# Antibody Fv variants against pumpkin fruit chymotrypsin inhibitor

The target was pumpkin fruit chymotrypsin inhibitor: MAEKSSWPELVGEDGEEAVKIIQQENPSLDVILMPRGQNWATLDCRPNRVRVFNDESGKVNSIPRIG

The starting Fv, numbered sequentially along each chain, was: VH: EVQLVESGGGLVQPGGSLRLSCAASGFTFSDYNMNWVRQAPGKGLEWVGEIESKSEGGTTHYAESVKGRFTISRDDSKNSLYLQMNSLKTEDTAVYYCARLHNLYGVNYGEVNYESPWGQGTTVTVSS VL: DIVMTQTPLSLSVTPGQPASISCKSSQSLVHLDFPTMLNWVLQKPGQSPQRLIYEASNRDSGVPDRFSGSGSGTDFTLKISRVEAEDVGVYYCMQTFLPITFGQGTKLEIK

Co-folded model of the target and the binder:
Amino acid sequence: MAEKSSWPELVGEDGEEAVKIIQQENPSLDVILMPRGQNWATLDCRPNRVRVFNDESGKVNSIPRIG
Amino acid sequence: EVQLVESGGGLVQPGGSLRLSCAASGFTFSDYNMNWVRQAPGKGLEWVGEIESKSEGGTTHYAESVKGRFTISRDDSKNSLYLQMNSLKTEDTAVYYCARLHNLYGVNYGEVNYESPWGQGTTVTVSS
Amino acid sequence: DIVMTQTPLSLSVTPGQPASISCKSSQSLVHLDFPTMLNWVLQKPGQSPQRLIYEASNRDSGVPDRFSGSGSGTDFTLKISRVEAEDVGVYYCMQTFLPITFGQGTKLEIK
Repeated sequence: MAEKSSWPELVGEDGEEAVKIIQQENPSLDVILMPRGQNWATLDCRPNRVRVFNDESGKVNSIPRIG
Repeated sequence: EVQLVESGGGLVQPGGSLRLSCAASGFTFSDYNMNWVRQAPGKGLEWVGEIESKSEGGTTHYAESVKGRFTISRDDSKNSLYLQMNSLKTEDTAVYYCARLHNLYGVNYGEVNYESPWGQGTTVTVSS
Repeated sequence: DIVMTQTPLSLSVTPGQPASISCKSSQSLVHLDFPTMLNWVLQKPGQSPQRLIYEASNRDSGVPDRFSGSGSGTDFTLKISRVEAEDVGVYYCMQTFLPITFGQGTKLEIK
């Protein structure tokens, strides 16, 4: 079976809610809510991590994805 | 000027312990994952481990050869990275480098920082 | 672990001539929309390693344009269009998925 690896449908949603949705869909993932307004990160890739970026108002502003 | 400076190397007997330090300057240390890489005499480069930035969880990762014996930590208030080495073996003899191996990228704006500094290295010798 | 295999392990080149170093990974270094997780690192004699190329093909600042990286997936190449004396050292490919792994190194010498 193909595994879901990105969540384009969560862009614009509340960041904390997005984390819950991803975690519920796959409990084994390390889902990290980035600090609000932090639009940068170290560009590394982990196979079980999803970083959720959000703007100052807490809205998801990029597609969450495994990596 | 971006700099990484390692210290704490020396001669130690097998089974011993040693703590290495890496002082960082010239960049916002807390934003970056930090790495230890080693090079045994006459050999190639071997990754030892990584500690993630605090905003990404501060998780540590280790090469299998050192897992359970080495511990990476950081003190962002002192811009410092550490490597605690326990149960040292002769095969741990190497120059140990502190390095920043990943770029910082902006989610919407491309690359934020392209530098990949390495320190000068500190030598650890494990010998009877 | 992703195994990185470099060829050749040693290269002797007449100044002004091209050089080419191959690096093969045991698994693809491409994941989703991430840049290719492949760097080239040079260690000159008596010096610390320094990155030359990131994301397979991007030169770091200050790296001469005679250096170029190419490749995708599992096959990567570093080329030096005209080798100069200052290019001597050991070249490593490095993949940056965890655990991070290096190729064995390619020693470049001037003959």

All structures and binding outcomes here were computed, not measured.

## Round 1

Serine went in place of heavy Asn33, which had hydrogen-bonded to target Asp44 and, through its backbone, to target Thr42. The variant was expected to surpass the starting design in binding, and became the baseline. Serine only grazed Thr42, while heavy Glu56 settled against target Ala41 and Thr42 and lost its salt bridge to target Arg49. The smaller residue may have let its neighbours fit better.

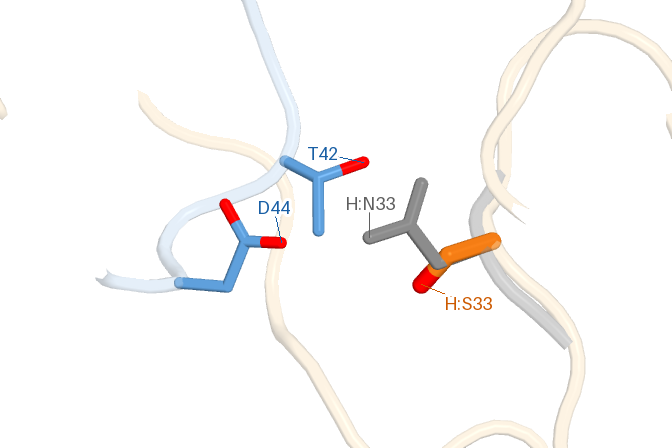
Serine (orange) in place of heavy Asn33 (gray), with target Thr42 and Asp44 in blue. Throughout, dashed lines are the polar contacts of just the one model drawn; the discussion ignores those that don't recur across predictions.

## Round 2

Proline went in place of heavy His102, which had touched target Thr42 and Asp44 and hydrogen-bonded to the backbone of target Leu43. Predicted binding was severely impaired, and the baseline stayed. The complex could not be modelled reliably, so the new contacts were unknown. Proline's rigid backbone may have distorted CDR-H3.

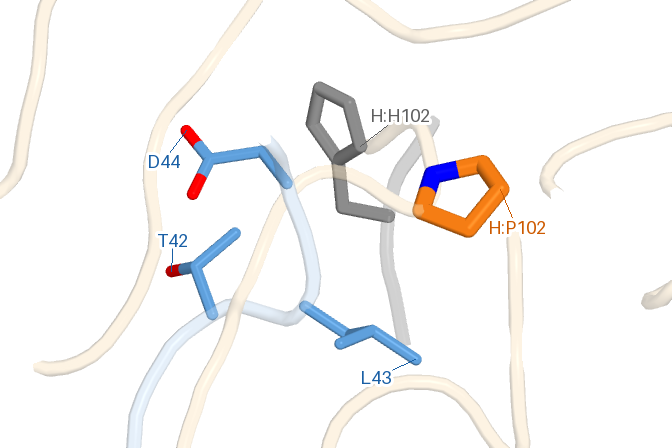
Proline in place of heavy His102, overlaid on the baseline pose, with target Thr42, Leu43 and Asp44.

## Round 3

Arginine went in place of heavy Asp31, which had only brushed target Trp40 and Thr42. The computed effect on affinity was strongly beneficial, and this variant became the baseline. Arginine lay against Trp40, possibly in a cation–π interaction between its charge and the aromatic ring. Elsewhere, heavy Asn108 gained a hydrogen bond to the backbone of target Asn61, and heavy Glu56 was no longer near the like charge of target Asp44.

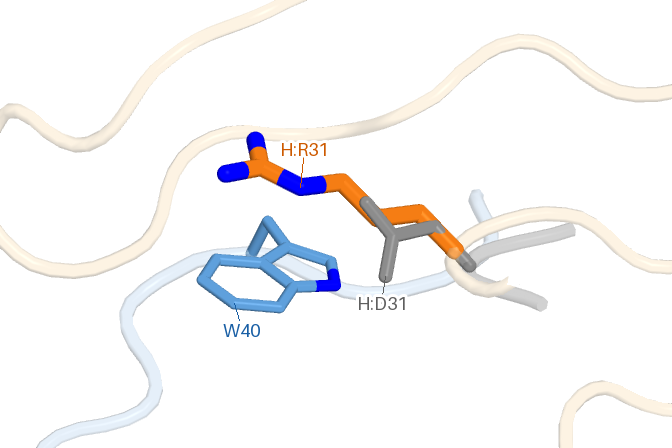
Arginine in place of heavy Asp31, with target Trp40.

## Round 4

Phenylalanine went in place of light His31, which had rested on target Cys45. Following this edit, the Fv was predicted to bind more tightly, and it became the baseline. Phenylalanine kept that contact and reached target Pro47 and Ile66. Either the added nonpolar packing or the removal of histidine could have helped.

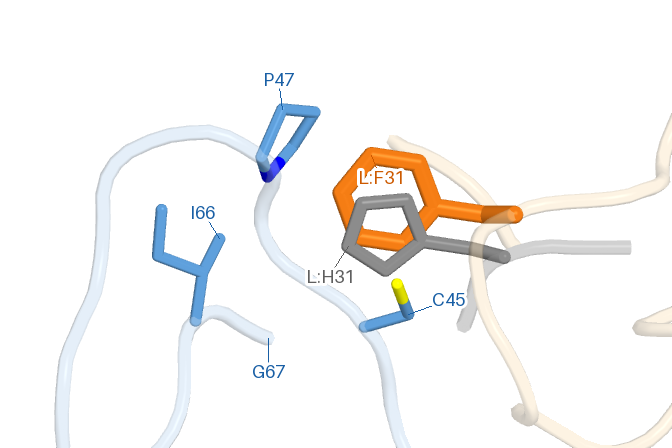
Phenylalanine in place of light His31, with target Cys45, Pro47 and Ile66.

## Round 5

Aspartate went in place of heavy Gly106, which had skimmed target Asn39. The edit left the modelled Fv about as sticky toward the target as the baseline, and was not kept. Aspartate pressed against Asn39, but heavy Leu104 lost touch with target Trp40 and Ala41. Gains and losses along CDR-H3 may have cancelled.

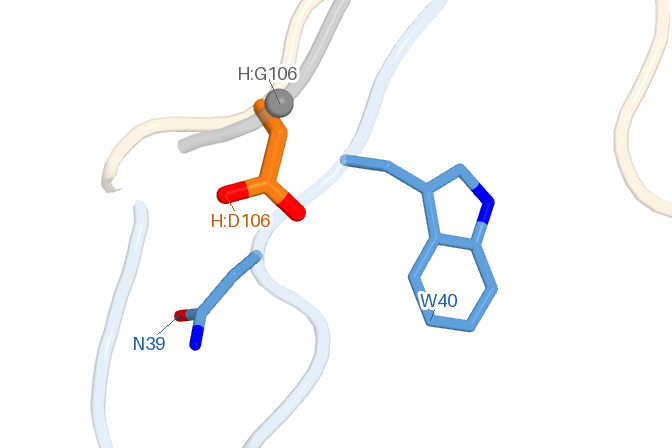
Aspartate in place of heavy Gly106, with target Asn39 and Trp40.

## Round 6

Methionine went in place of heavy Glu52, which had formed a salt bridge with target Arg46. Against the baseline, predicted binding came out roughly equivalent, and glutamate stayed. Methionine touched target Thr42 instead, perhaps making up for the lost charge pair.

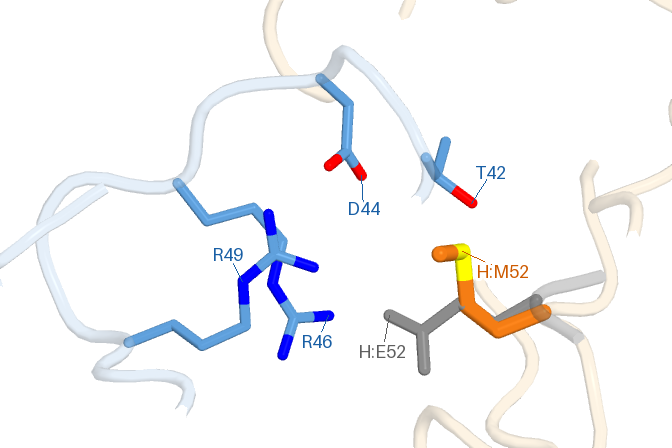
Methionine in place of heavy Glu52, with target Thr42, Asp44, Arg46 and Arg49.

## Round 7

Tyrosine went in place of heavy Arg31, which had lain against target Trp40. The variant was expected to fall short of the baseline in binding, and was dropped. Tyrosine still met Trp40, but heavy Glu56 lost its hydrogen bonds to target Thr42. That shift or the missing positive charge may have been responsible.

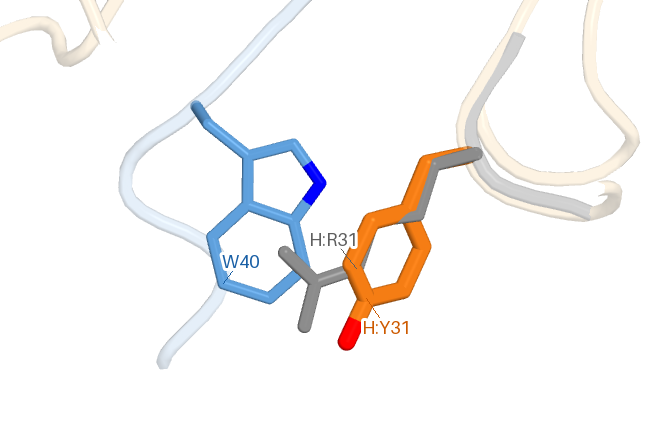
Tyrosine in place of heavy Arg31, with target Trp40.

## Round 8

Methionine went in place of heavy Leu104, which had contacted target Trp40 and Ala41. Modelled binding was essentially unchanged, and leucine stayed. Methionine retained only the Trp40 contact, which suggested that a nonpolar side chain beside that ring was sufficient.

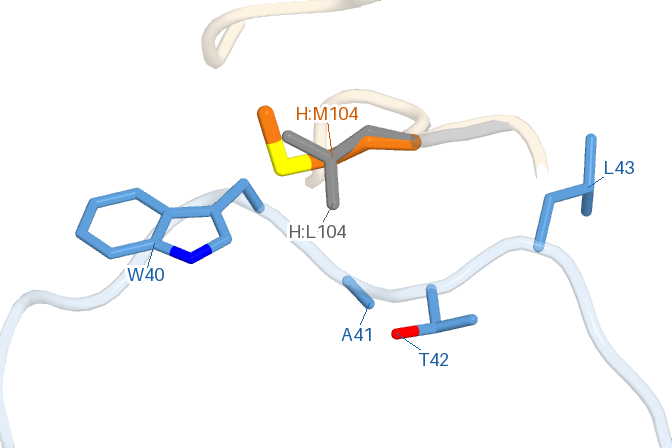
Methionine in place of heavy Leu104, with target Trp40 through Leu43.

## Round 9

Tryptophan went in place of heavy His102, which had sat against target Thr42 and Asp44. The predicted effect on affinity was detrimental, and histidine stayed. Tryptophan kept both contacts and added target Leu43, but heavy Asn103, Leu104 and Val107 lost packing against target Leu43, Ala41 and Phe53, respectively. The larger ring probably displaced the rest of the loop.

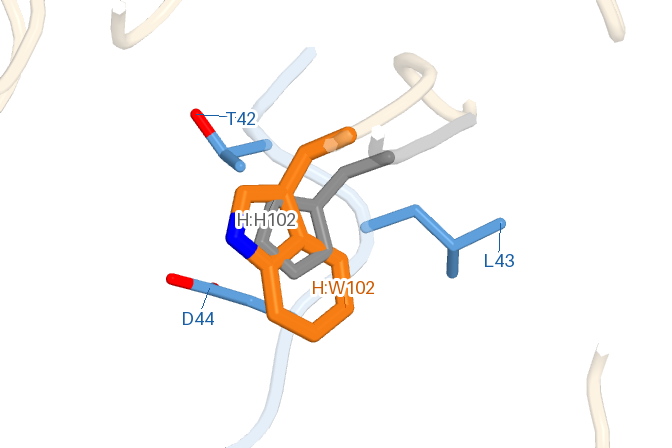
Tryptophan in place of heavy His102, with target Thr42, Leu43 and Asp44.

## Round 10

Phenylalanine went in place of heavy Ser55, which had touched target Pro35 and hydrogen-bonded to target Gln38. The resulting Fv was predicted to bind less tightly than the baseline, and was set aside. The ring contacted target Pro35, Gln38 and Trp40, but this wider packing apparently did not repay the lost hydrogen bond.

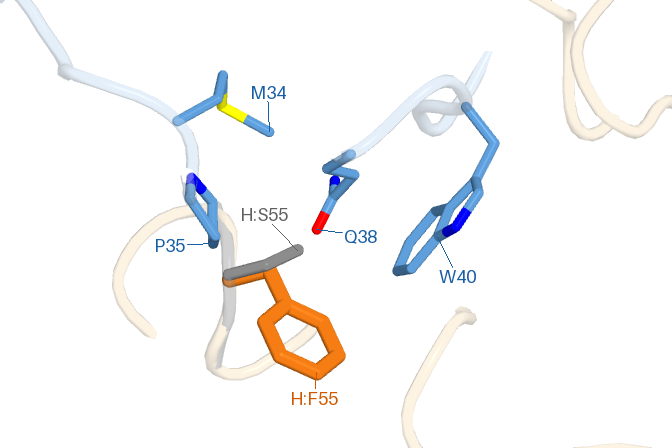
Phenylalanine in place of heavy Ser55, with target Pro35, Gln38 and Trp40.

## Round 11

Methionine went in place of heavy Arg31, the neighbour of target Trp40. The edit made the modelled Fv less sticky than the baseline, and arginine stayed. Methionine still touched Trp40, but heavy Asn108 lost its hydrogen bond to target Asn61. As with tyrosine, neutral contact did not match arginine, pointing to a role for the charge.

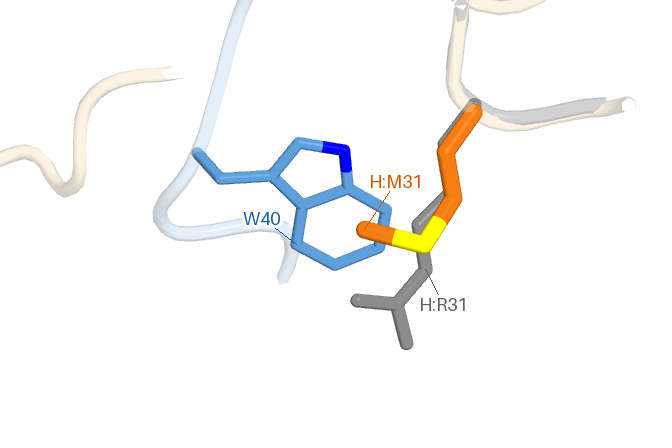
Methionine in place of heavy Arg31, with target Trp40.

## Round 12

Glutamine went in place of heavy Ser55, which had met target Pro35 and Gln38. Compared with the baseline, computed binding was worse, and serine stayed. Glutamine kept the Pro35 contact but, although polar, made no hydrogen bond to Gln38. As with phenylalanine, heavy Glu56 lost its packing against target Thr42, so serine's short reach probably mattered.

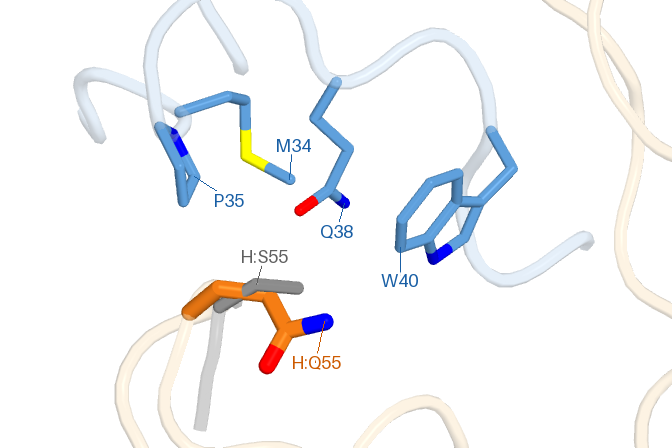
Glutamine in place of heavy Ser55, with target Pro35, Gln38 and Trp40.

## Round 13

Asparagine went in place of heavy Tyr105, which had lain across target Ala41, Thr42 and Leu43 and shared a backbone hydrogen bond with Ala41. The variant was expected to roughly equal the baseline in binding, and was not adopted. Asparagine preserved the backbone bond and the Leu43 contact, which seemingly mattered more than the ring.

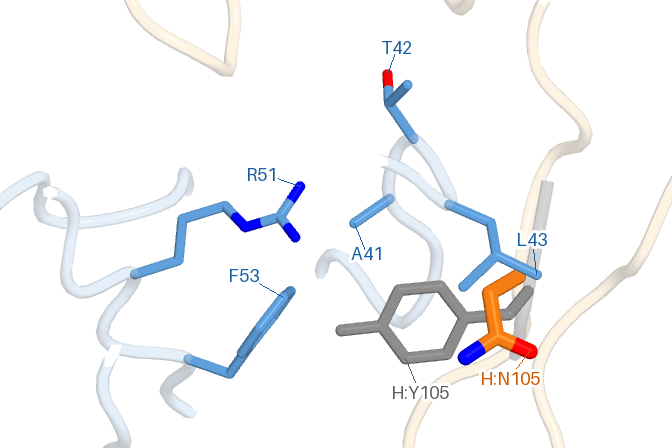
Asparagine in place of heavy Tyr105, with target Ala41, Thr42 and Leu43.

## Round 14

Leucine went in place of heavy Glu56, which had touched target Met34, hydrogen-bonded to the backbone and side chain of target Thr42, and formed a salt bridge with target Arg51. Predicted binding was impaired, and the baseline stayed. Leucine nestled against target Ile32, Met34 and Arg51 but could make none of the polar bonds, the likely cause of the decline.

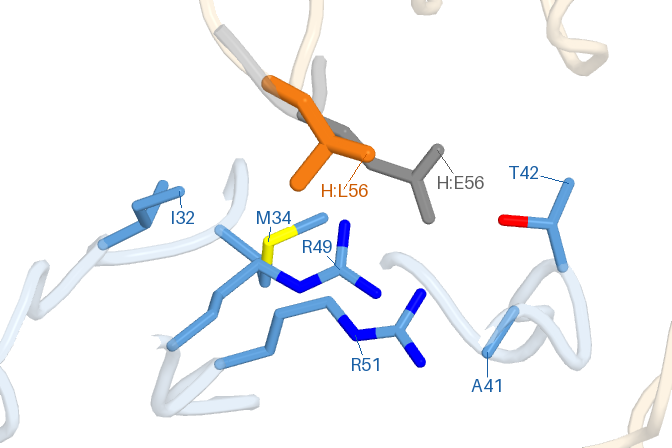
Leucine in place of heavy Glu56, with target Ile32, Met34, Thr42 and Arg51.

## Round 15

Threonine went in place of light Phe31, which had covered target Cys45, Pro47 and Ile66. No appreciable effect on affinity was expected, and phenylalanine stayed. Threonine made only faint contact with Cys45, suggesting that the ring's packing was dispensable.

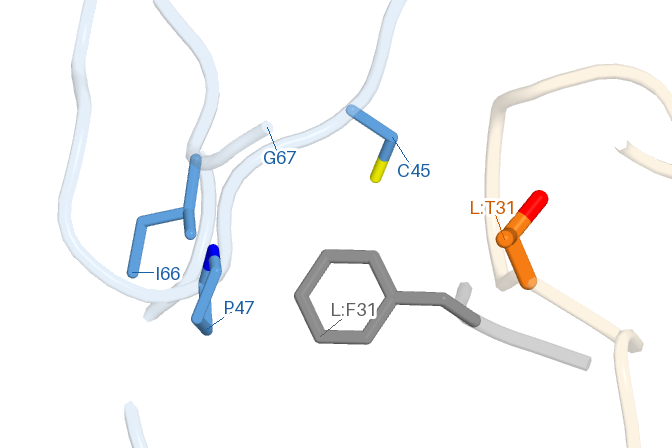
Threonine in place of light Phe31, with target Cys45, Pro47 and Ile66.

## Round 16

Alanine went in place of light Phe31, removing the same ring from target Cys45, Pro47 and Ile66. This Fv was predicted to bind about as tightly as the baseline, and was not carried forward. Alanine scarcely reached Cys45. Since phenylalanine, threonine and alanine fared alike, the gain in round 4 more likely came from removing histidine, though the contacts did not show why.

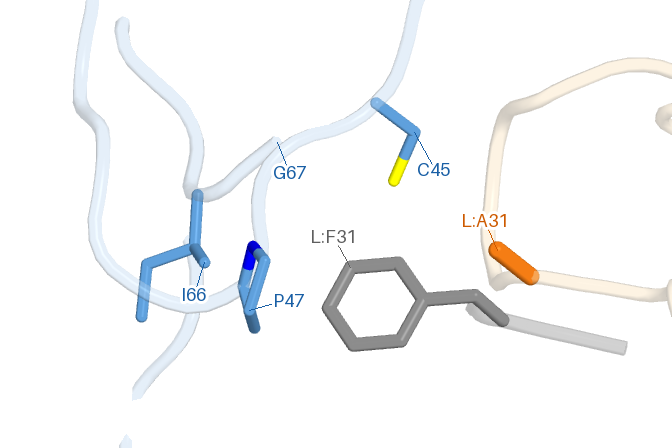
Alanine in place of light Phe31, with target Cys45, Pro47 and Ile66.

## Final design and target preferences

The best design carried heavy Ser33, heavy Arg31 and light Phe31, and was predicted to bind far better than the start: VH: EVQLVESGGGLVQPGGSLRLSCAASGFTFSRYSMNWVRQAPGKGLEWVGEIESKSEGGTTHYAESVKGRFTISRDDSKNSLYLQMNSLKTEDTAVYYCARLHNLYGVNYGEVNYESPWGQGTTVTVSS VL: DIVMTQTPLSLSVTPGQPASISCKSSQSLVFLDFPTMLNWVLQKPGQSPQRLIYEASNRDSGVPDRFSGSGSGTDFTLKISRVEAEDVGVYYCMQTFLPITFGQGTKLEIK

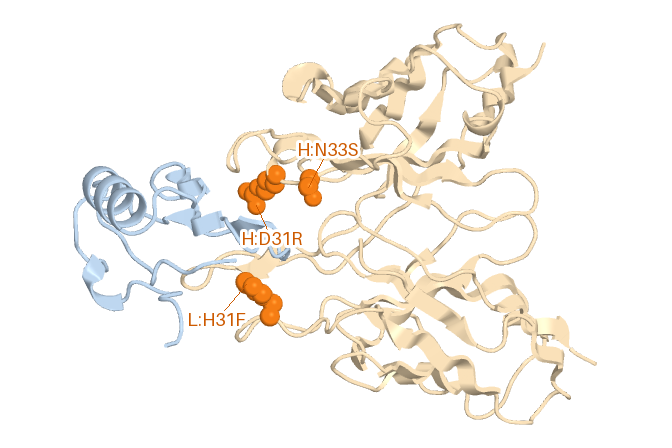
The final complex, with the target pale blue, the Fv pale orange and the side chains that differ from the start as orange spheres.

The modelled interface centred on target Asn39 through Arg46, where heavy Asn103, Tyr105 and Val107 made backbone-to-backbone hydrogen bonds. Around this stretch, the predictions favored arginine at heavy 31 beside target Trp40, glutamate at heavy 56 for target Thr42 and Arg51, and a short hydrogen-bonding serine at heavy 55 for target Gln38. They also favored the smaller serine over asparagine at heavy 33, and histidine at heavy 102.

Heavy 52, 104, 105 and 106 each tolerated the one alternative tried, and light 31 accepted a ring or a small side chain. The predictions argued against histidine at light 31, acidic or neutral residues at heavy 31, larger side chains at heavy 55, a nonpolar one at heavy 56, and tryptophan or especially proline at heavy 102.